# Mutating a nanobody against 7,8-dihydroneopterin aldolase

The target is 7,8-dihydroneopterin aldolase from Rhodobacterales: MLEQIYVKDYVCDAEIGVFESEYGLNQRLMFNITLDVDYSNVIRSDNLSDVLSYEIIIEAINKYLSEKRLNLLETLADNICNYCLLKREVKMIDIRIEKLDRINGSLGVRLVRRRE

The starting nanobody, numbered sequentially along its chain: QVQLVESGGGLVQAGGSLRLSCAASGFTFSSFAMHWYRQAPGKEREWVAAIYRDPSDIHYADSVKGRFTISRDNAKNTVYLQMNSLKPEDTAVYYCNVKITKPGGPSYDYWGQGTQVTVSA

Co-folded model of the target and the binder:
Amino acid sequence: MLEQIYVKDYVCDAEIGVFESEYGLNQRLMFNITLDVDYSNVIRSDNLSDVLSYEIIIEAINKYLSEKRLNLLETLADNICNYCLLKREVKMIDIRIEKLDRINGSLGVRLVRRRE
Amino acid sequence: QVQLVESGGGLVQAGGSLRLSCAASGFTFSSFAMHWYRQAPGKEREWVAAIYRDPSDIHYADSVKGRFTISRDNAKNTVYLQMNSLKPEDTAVYYCNVKITKPGGPSYDYWGQGTQVTVSA
């Protein structure tokens, strides 16, 4: 059985970008991330330890925003994808990361990765 | 309570050197990037340098590259700015800064009171 877990409109302040004007500034990043999760080999119960937590998505975001200042949204997205795909249950990740403070609107990247 | 206290400013002749220190308390120092900013009279505050939790992750404004060196001592909760080959244009109040971000929340900027650096011809 394939199920989806997701994070919608999750906003973090972060330091990111290649331009000198972006150093010393926090920018709002908005995350929209969906995982396709296969629970075919999991005994289902009303027990949190028996299911993949959507907290893995939050953990990935926090990890890669805190470890190092990154230049590119693409690098951040790729790091998050790789982290989530370490879990065997994850079959696909669809990630959109948007800068909210660069224009009147948003701009960003979208990455879709599937387990081979 | 977050506190940042700068020291080491003073009057120095052009070509001279100064070392600024910023003593930090009230947060887990080793978990956050530390920044230096400066503000010259009649100008807006400008970013100078940053050092992140990975100590090799260091960045400088173009105007100070090759002359200034940022470093940190996590055991002493202190960030430093070594300023060499000082120019009159470096005259400013220098501020230490930390940006503290809660997971999934806003960040907050914390500033010291600043230390004056004056570079005479």
């Amino acid at each position: 059985m394939l199920e989806q877990i997701y994070v919608k409109d999750y906003v973090c302040d972060a330091e990111i970008g290649v331009f000198e004007s972006e150093y010393g500034l926090n920018q709002r990043l908005m995350f929209n991330i969906t995982l396709d999760v296969d629970y075919s080999n999991v005994i289902r119960s009303d027990n949190l330890s028996d299911v993949l937590s959507y907290e893995i998505i939050i953990e990935a975001i926090n990890k890669y925003l805190s470890e190092k200042r990154l230049n590119l949204l693409e690098t951040l997205a790729d790091n998050i994808c790789n982290y989530c795909l370490l879990k065997r249950e994850v079959k696909m990740i669809d990630i959109r990361i948007e800068k909210l403070d660069r224009i009147n609107g948003s701009l960003g990247v979208r990455l879709v990765r599937r387990r081979e | 309570q977050v506190q940042l206290v700068e020291s080491g400013g003073g009057l120095v002749q052009a070509g001279g050197s100064l070392r600024l220190s910023c003593a930090a308390s009230g947060f887990t120092f080793s978990s956050f990037a530390m920044h230096w900013y400066r503000q010259a009279p009649g100008k807006e505050r400008e970013w100078v340098a940053a050092i992140y939790r990975d100590p090799s992750d260091i960045h400088y404004a173009d105007s100070v590259k090759g002359r200034f060196t940022i470093s940190r001592d996590n055991a002493k909760n202190t960030v430093y700015l070594q300023m060499n080959s000082l120019k009159p244009e470096d005259t400013a109040v220098y501020y230490c800064n930390v940006k503290i971000t809660k997971p999934g929340g806003p960040s907050y900027d914390y500033w010291g009171q600043g230390t004056q650096v004056t570079v005479s011809a």

All structures and binding outcomes here are computed predictions, not measurements.

## Trial 1: Y52W

Tyr52, in the binder's CDR2, lies against the target's Glu15 and Arg69 and hydrogen-bonds to both. With tryptophan, predicted affinity increases, and this becomes the running best.

Trp52 gives up those hydrogen bonds but spreads across target Glu15, Ser66, Lys68 and Arg69. Binder His59 gains contact with Arg69 and loses its hydrogen bond to target Tyr23. Binder Arg53 leaves target Glu67, and binder Ser107 loses its side-chain bond to target Asp13. The broader ring probably provides enough packing to outweigh these losses.

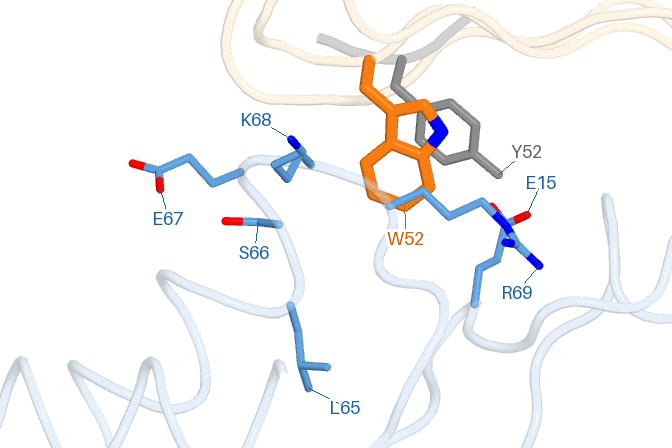
Y52W, with the old side chain gray, the new one orange, and target Glu15 and Leu65 through Arg69 blue. These views use one predicted model apiece and draw its polar contacts as dashes; only those that persist from model to model count as bonds in the text.

## Trial 2: K99L

Lys99 in CDR3 touches target Glu15 and Gly24, hydrogen-bonding to the glycine's backbone. Leucine is predicted to destabilize the complex severely.

The variant cannot be placed reliably on the target. Leucine likely fails because it offers neither a hydrogen-bond donor nor a positive charge beside Glu15.

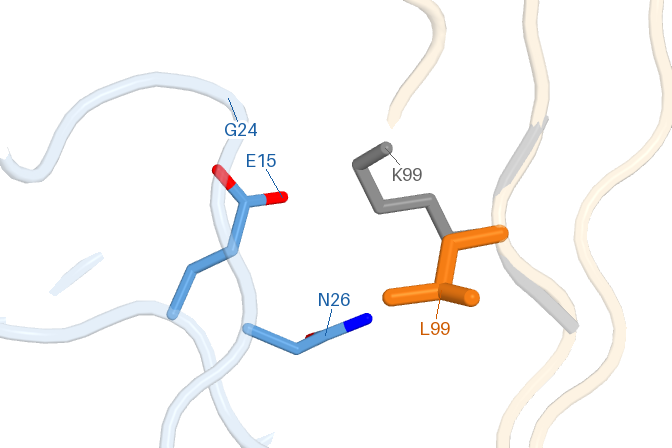
K99L laid onto the earlier pose, with target Glu15, Gly24 and Asn26.

## Trial 3: W52L

Binder Trp52 covers target Glu15, Ser66, Lys68 and Arg69. When it becomes leucine, predicted affinity decreases sharply.

No dependable binding mode emerges. Since tyrosine and tryptophan both fit, this patch seems to need a broad aromatic face, beyond simple hydrophobicity.

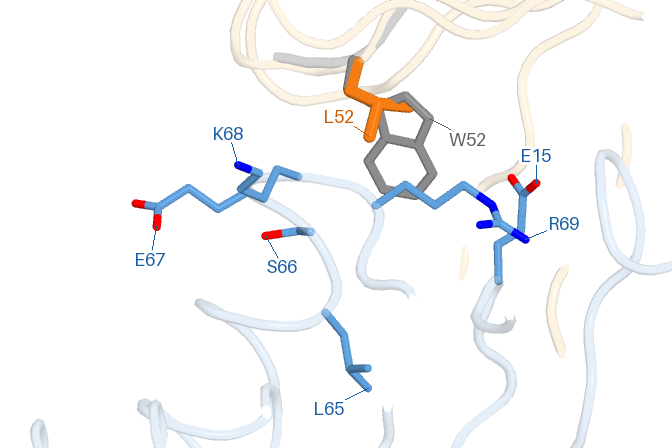
W52L laid onto the earlier pose, with target Glu15 and Leu65 through Arg69.

## Trial 4: T101N

Thr101 in CDR3 only grazes target Asp13. Asparagine leaves predicted affinity about the same and is not kept.

Asn101 is just as peripheral, which may be why exchanging these small polar residues matters little.

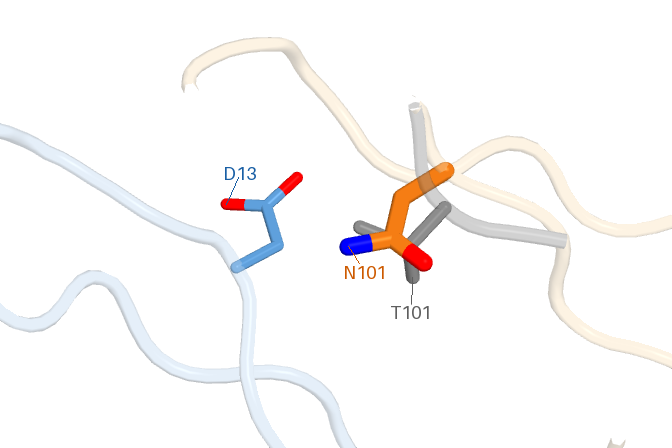
T101N beside target Asp13.

## Trial 5: H35F

His35 in CDR1 hydrogen-bonds to target Glu15. The predicted effect of phenylalanine is strongly negative.

The binder's placement becomes uncertain. Phenylalanine cannot make that hydrogen bond, and would probably press a larger, nonpolar ring against the carboxylate.

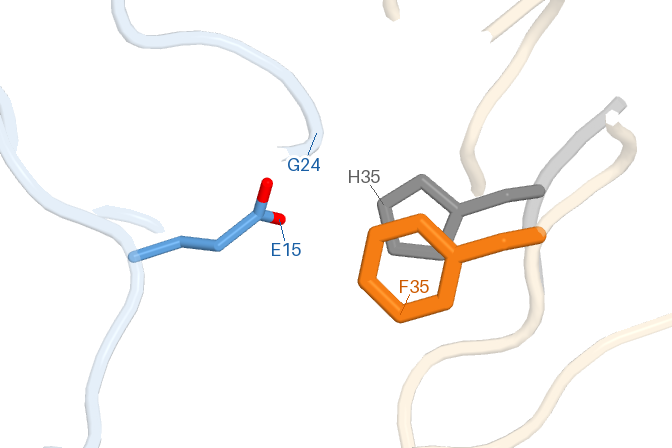
H35F with target Glu15 and Gly24.

## Trial 6: S107A

Ser107 in CDR3 uses its backbone to hydrogen-bond to target Asp13. Alanine has an essentially neutral predicted effect, so serine stays.

Ala107 keeps the bond and rests against Asp13, while binder Lys99 loses its bond to target Gly24. The serine hydroxyl appears dispensable.

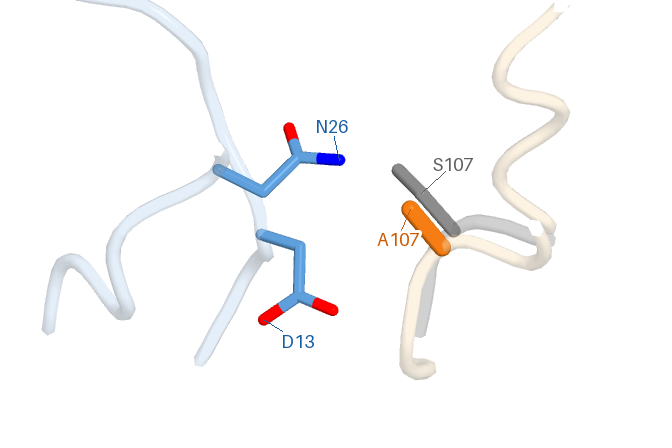
S107A with target Asp13 and Asn26.

## Trial 7: R53L

Arg53 in CDR2 sits against target Ser66 and hydrogen-bonds to it. Predicted affinity hardly moves with leucine, and the running best is unchanged.

Leu53 only brushes target Ser66 and Glu67, and binder Asp57 loses contact with target Lys68. The contacts do not explain why these losses cost so little.

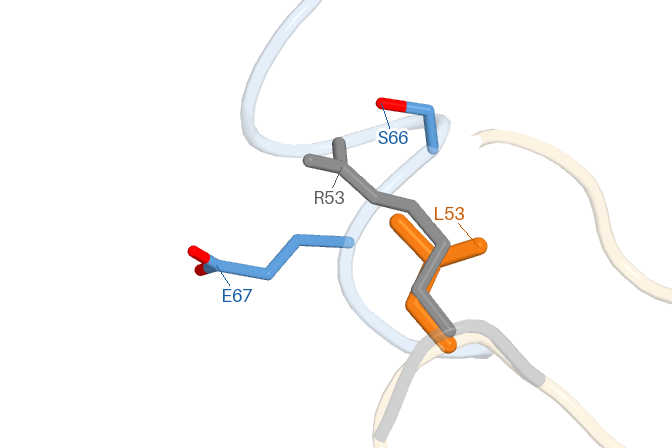
R53L with target Ser66 and Glu67.

## Trial 8: S107G

Glycine removes the side chain of binder Ser107, whose backbone bonds to target Asp13. The complex is predicted to be about as stable as before, and the mutation is set aside.

Gly107 makes the same bond, suggesting that the main chain does the useful work here.

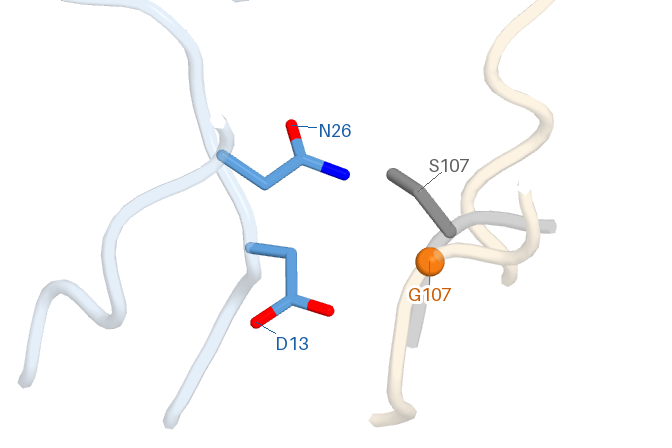
S107G with target Asp13 and Asn26.

## Trial 9: D57L

Asp57 in CDR2 contacts target Lys68 and hydrogen-bonds to the backbone of target Arg69. Leucine brings a large decrease in predicted affinity.

The modelled complex is too uncertain to read contacts from. Plausibly, a bulky nonpolar group leaves the Arg69 backbone without a polar partner.

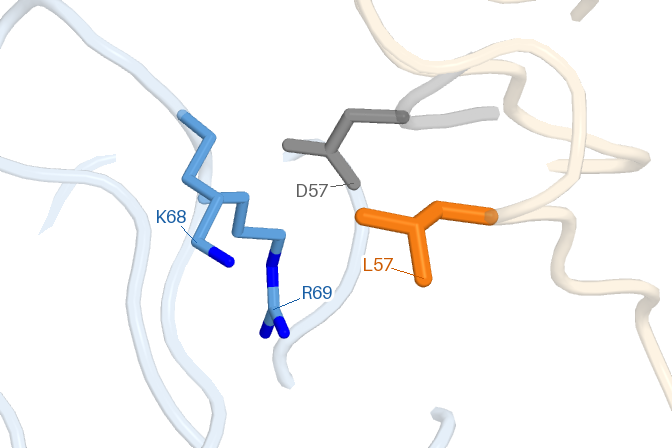
D57L with target Lys68 and Arg69.

## Trial 10: S107D

Aspartate replaces binder Ser107, the backbone partner of target Asp13. This is predicted to destabilize the complex greatly.

No convincing arrangement is found. Repulsion from Asp13 is a likely cause, though the added bulk may also matter.

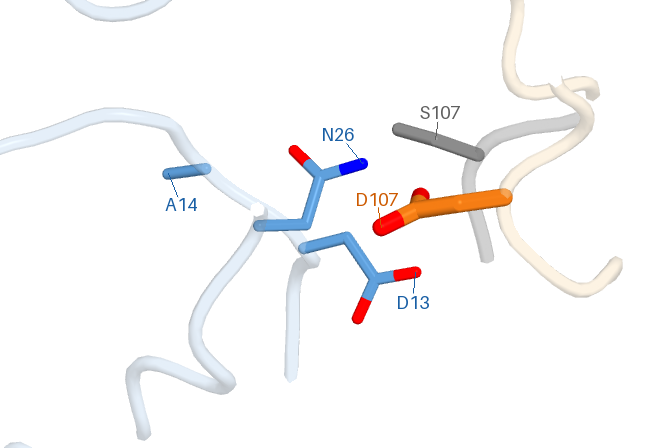
S107D laid onto the earlier pose, with target Asp13, Ala14 and Asn26.

## Trial 11: S107H

Binder Ser107, with its main-chain bond to target Asp13, now becomes histidine. The predicted effect is heavily negative.

This variant also lacks a reliable placement. Histidine is not acidic, so size is the simplest shared explanation: glycine, alanine and serine fit, while both larger residues fail.

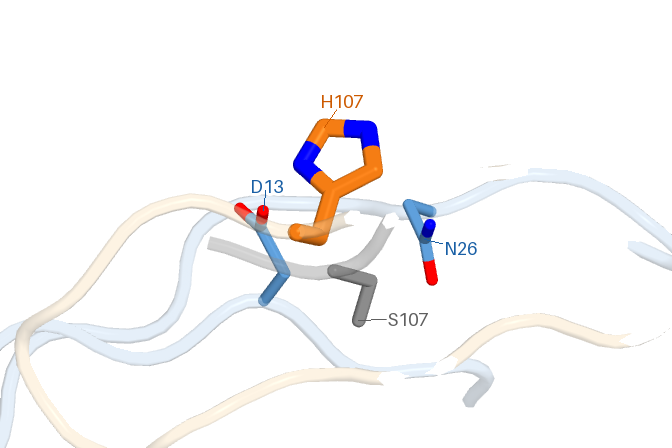
S107H with target Asp13 and Asn26.

## Trial 12: D57S

Binder Asp57 touches target Lys68 and bonds to the Arg69 backbone. Serine is predicted to stabilize the complex, and D57S joins Y52W in the running best.

Ser57 preserves both interactions. Binder Asp54 now also settles against target Glu67 and Lys68, forming a backbone-to-backbone hydrogen bond with Glu67. A small, uncharged side chain may let CDR2 sit closer while keeping the bond that leucine cannot make.

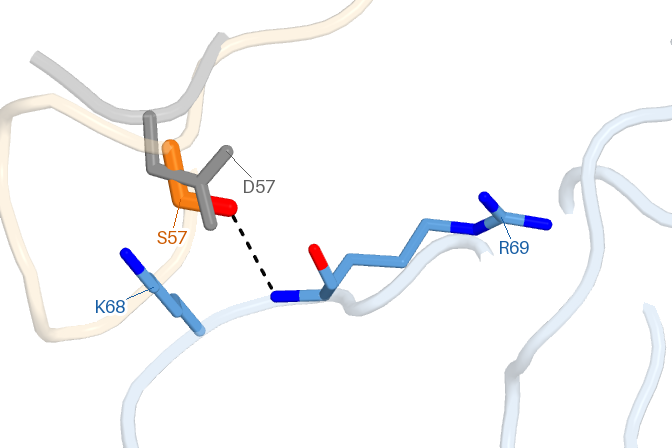
D57S with target Lys68 and Arg69.

## Trial 13: R53S

In the new running best, binder Arg53 hydrogen-bonds to target Ser66 and lies along both Ser66 and Glu67. Predicted affinity decreases with serine, so arginine stays.

Ser53 touches Glu67 and pairs with its backbone, but loses Ser66. Binder Trp52 gains contact with Glu67 as Asp54 loses it. Because leucine is tolerated in the earlier design, reduced side-chain packing is a likelier cause than the missing hydrogen bond alone.

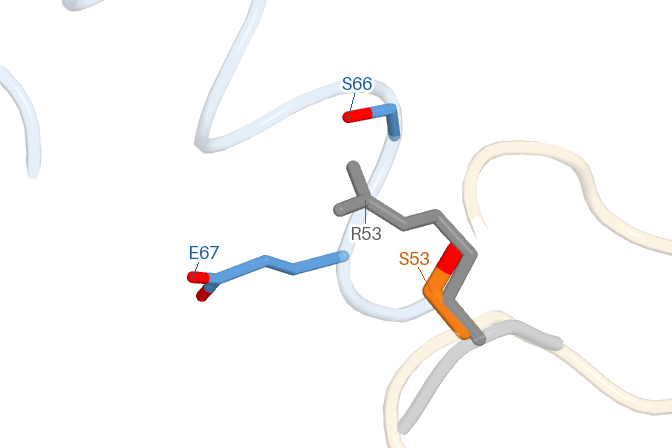
R53S with target Ser66 and Glu67.

## Trial 14: P106K

Pro106 in CDR3 makes only glancing contact with target Asp13. Lysine has a positive predicted effect and is carried forward.

Lys106 itself scarcely reaches Asp13, but neighbouring Gly105 gains a backbone-to-backbone hydrogen bond with that aspartate. Binder Asp54 no longer packs against target Glu67. Removing proline may free the loop to form the new bond, and a positive charge may suit the acidic surroundings.

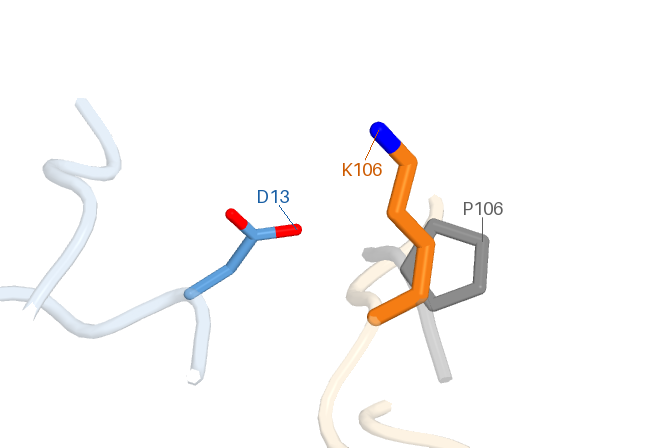
P106K beside target Asp13.

## Trial 15: R53H

Binder Arg53 now rests on target Ser66 and Glu67, bonding to the first through its side chain and to the second backbone to backbone. With histidine, predicted affinity decreases, and the mutation is dropped.

His53 merely skims both residues, and the binder's framework Tyr37 loses its packing against target Gly24. Leucine's contacts are similarly faint without a penalty, so the difference may lie in side-chain shape or in the mutations adopted since.

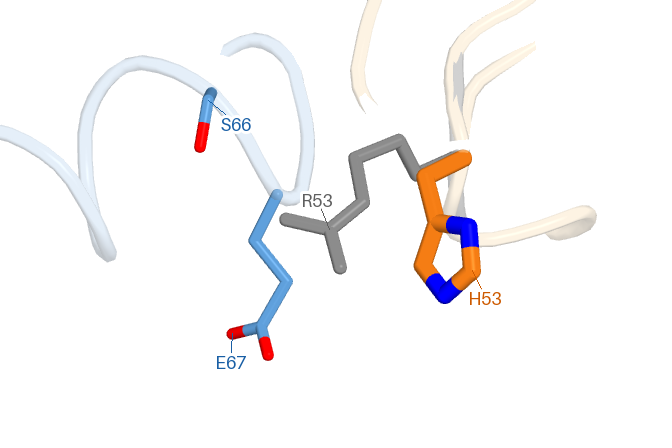
R53H with target Ser66 and Glu67.

## Trial 16: G105L

Gly105 in CDR3 pairs its backbone with that of target Asp13. Leucine is predicted to destabilize the complex and is not adopted.

Leu105 makes no persistent contact with the target. The bond probably depends on a loop shape that glycine adopts more easily.

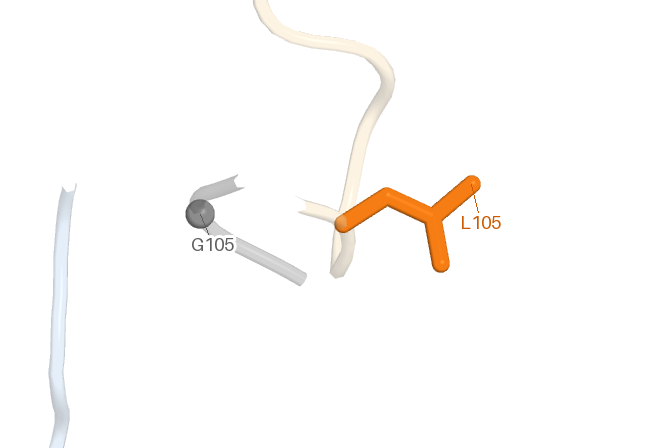
G105L, with the old binder laid onto the new pose and no target residue close enough to draw.

## What this target wants from a binder

The best design overall is Y52W+D57S+P106K: QVQLVESGGGLVQAGGSLRLSCAASGFTFSSFAMHWYRQAPGKEREWVAAIWRDPSSIHYADSVKGRFTISRDNAKNTVYLQMNSLKPEDTAVYYCNVKITKPGGKSYDYWGQGTQVTVSA

Its interface is modelled with confidence, and its predicted affinity is far higher than that of the starting nanobody.

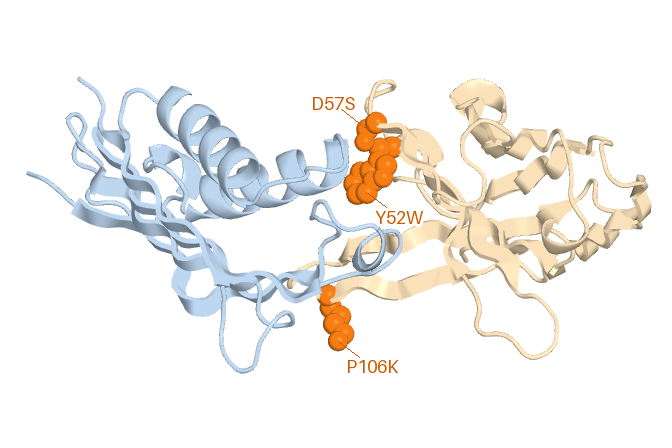
The whole final complex, with the target pale blue, the binder pale orange, and the Y52W+D57S+P106K side chains as orange spheres.

Against the target's Ser66 to Arg69 stretch, the predictions favor a large aromatic residue at binder position 52 and a small polar one at 57. Arginine is the safest choice at 53, though leucine matches it in an earlier design. Around target Glu15 and Gly24, they favor the hydrogen-bond donors His35 and Lys99. Binder Tyr37, Trp47, His59 and Asp62 extend the interface over target Glu20, Tyr23 and Gly24, but their preferences are untested.

CDR3 holds target Asp13 mainly through backbone bonds. There the predictions favor glycine at 105, lysine over proline at 106, and nothing larger than serine at 107. They disfavor losing the ring at 52, putting serine or histidine at 53, and replacing the polar side chains at 35, 57 or 99 with hydrophobic ones.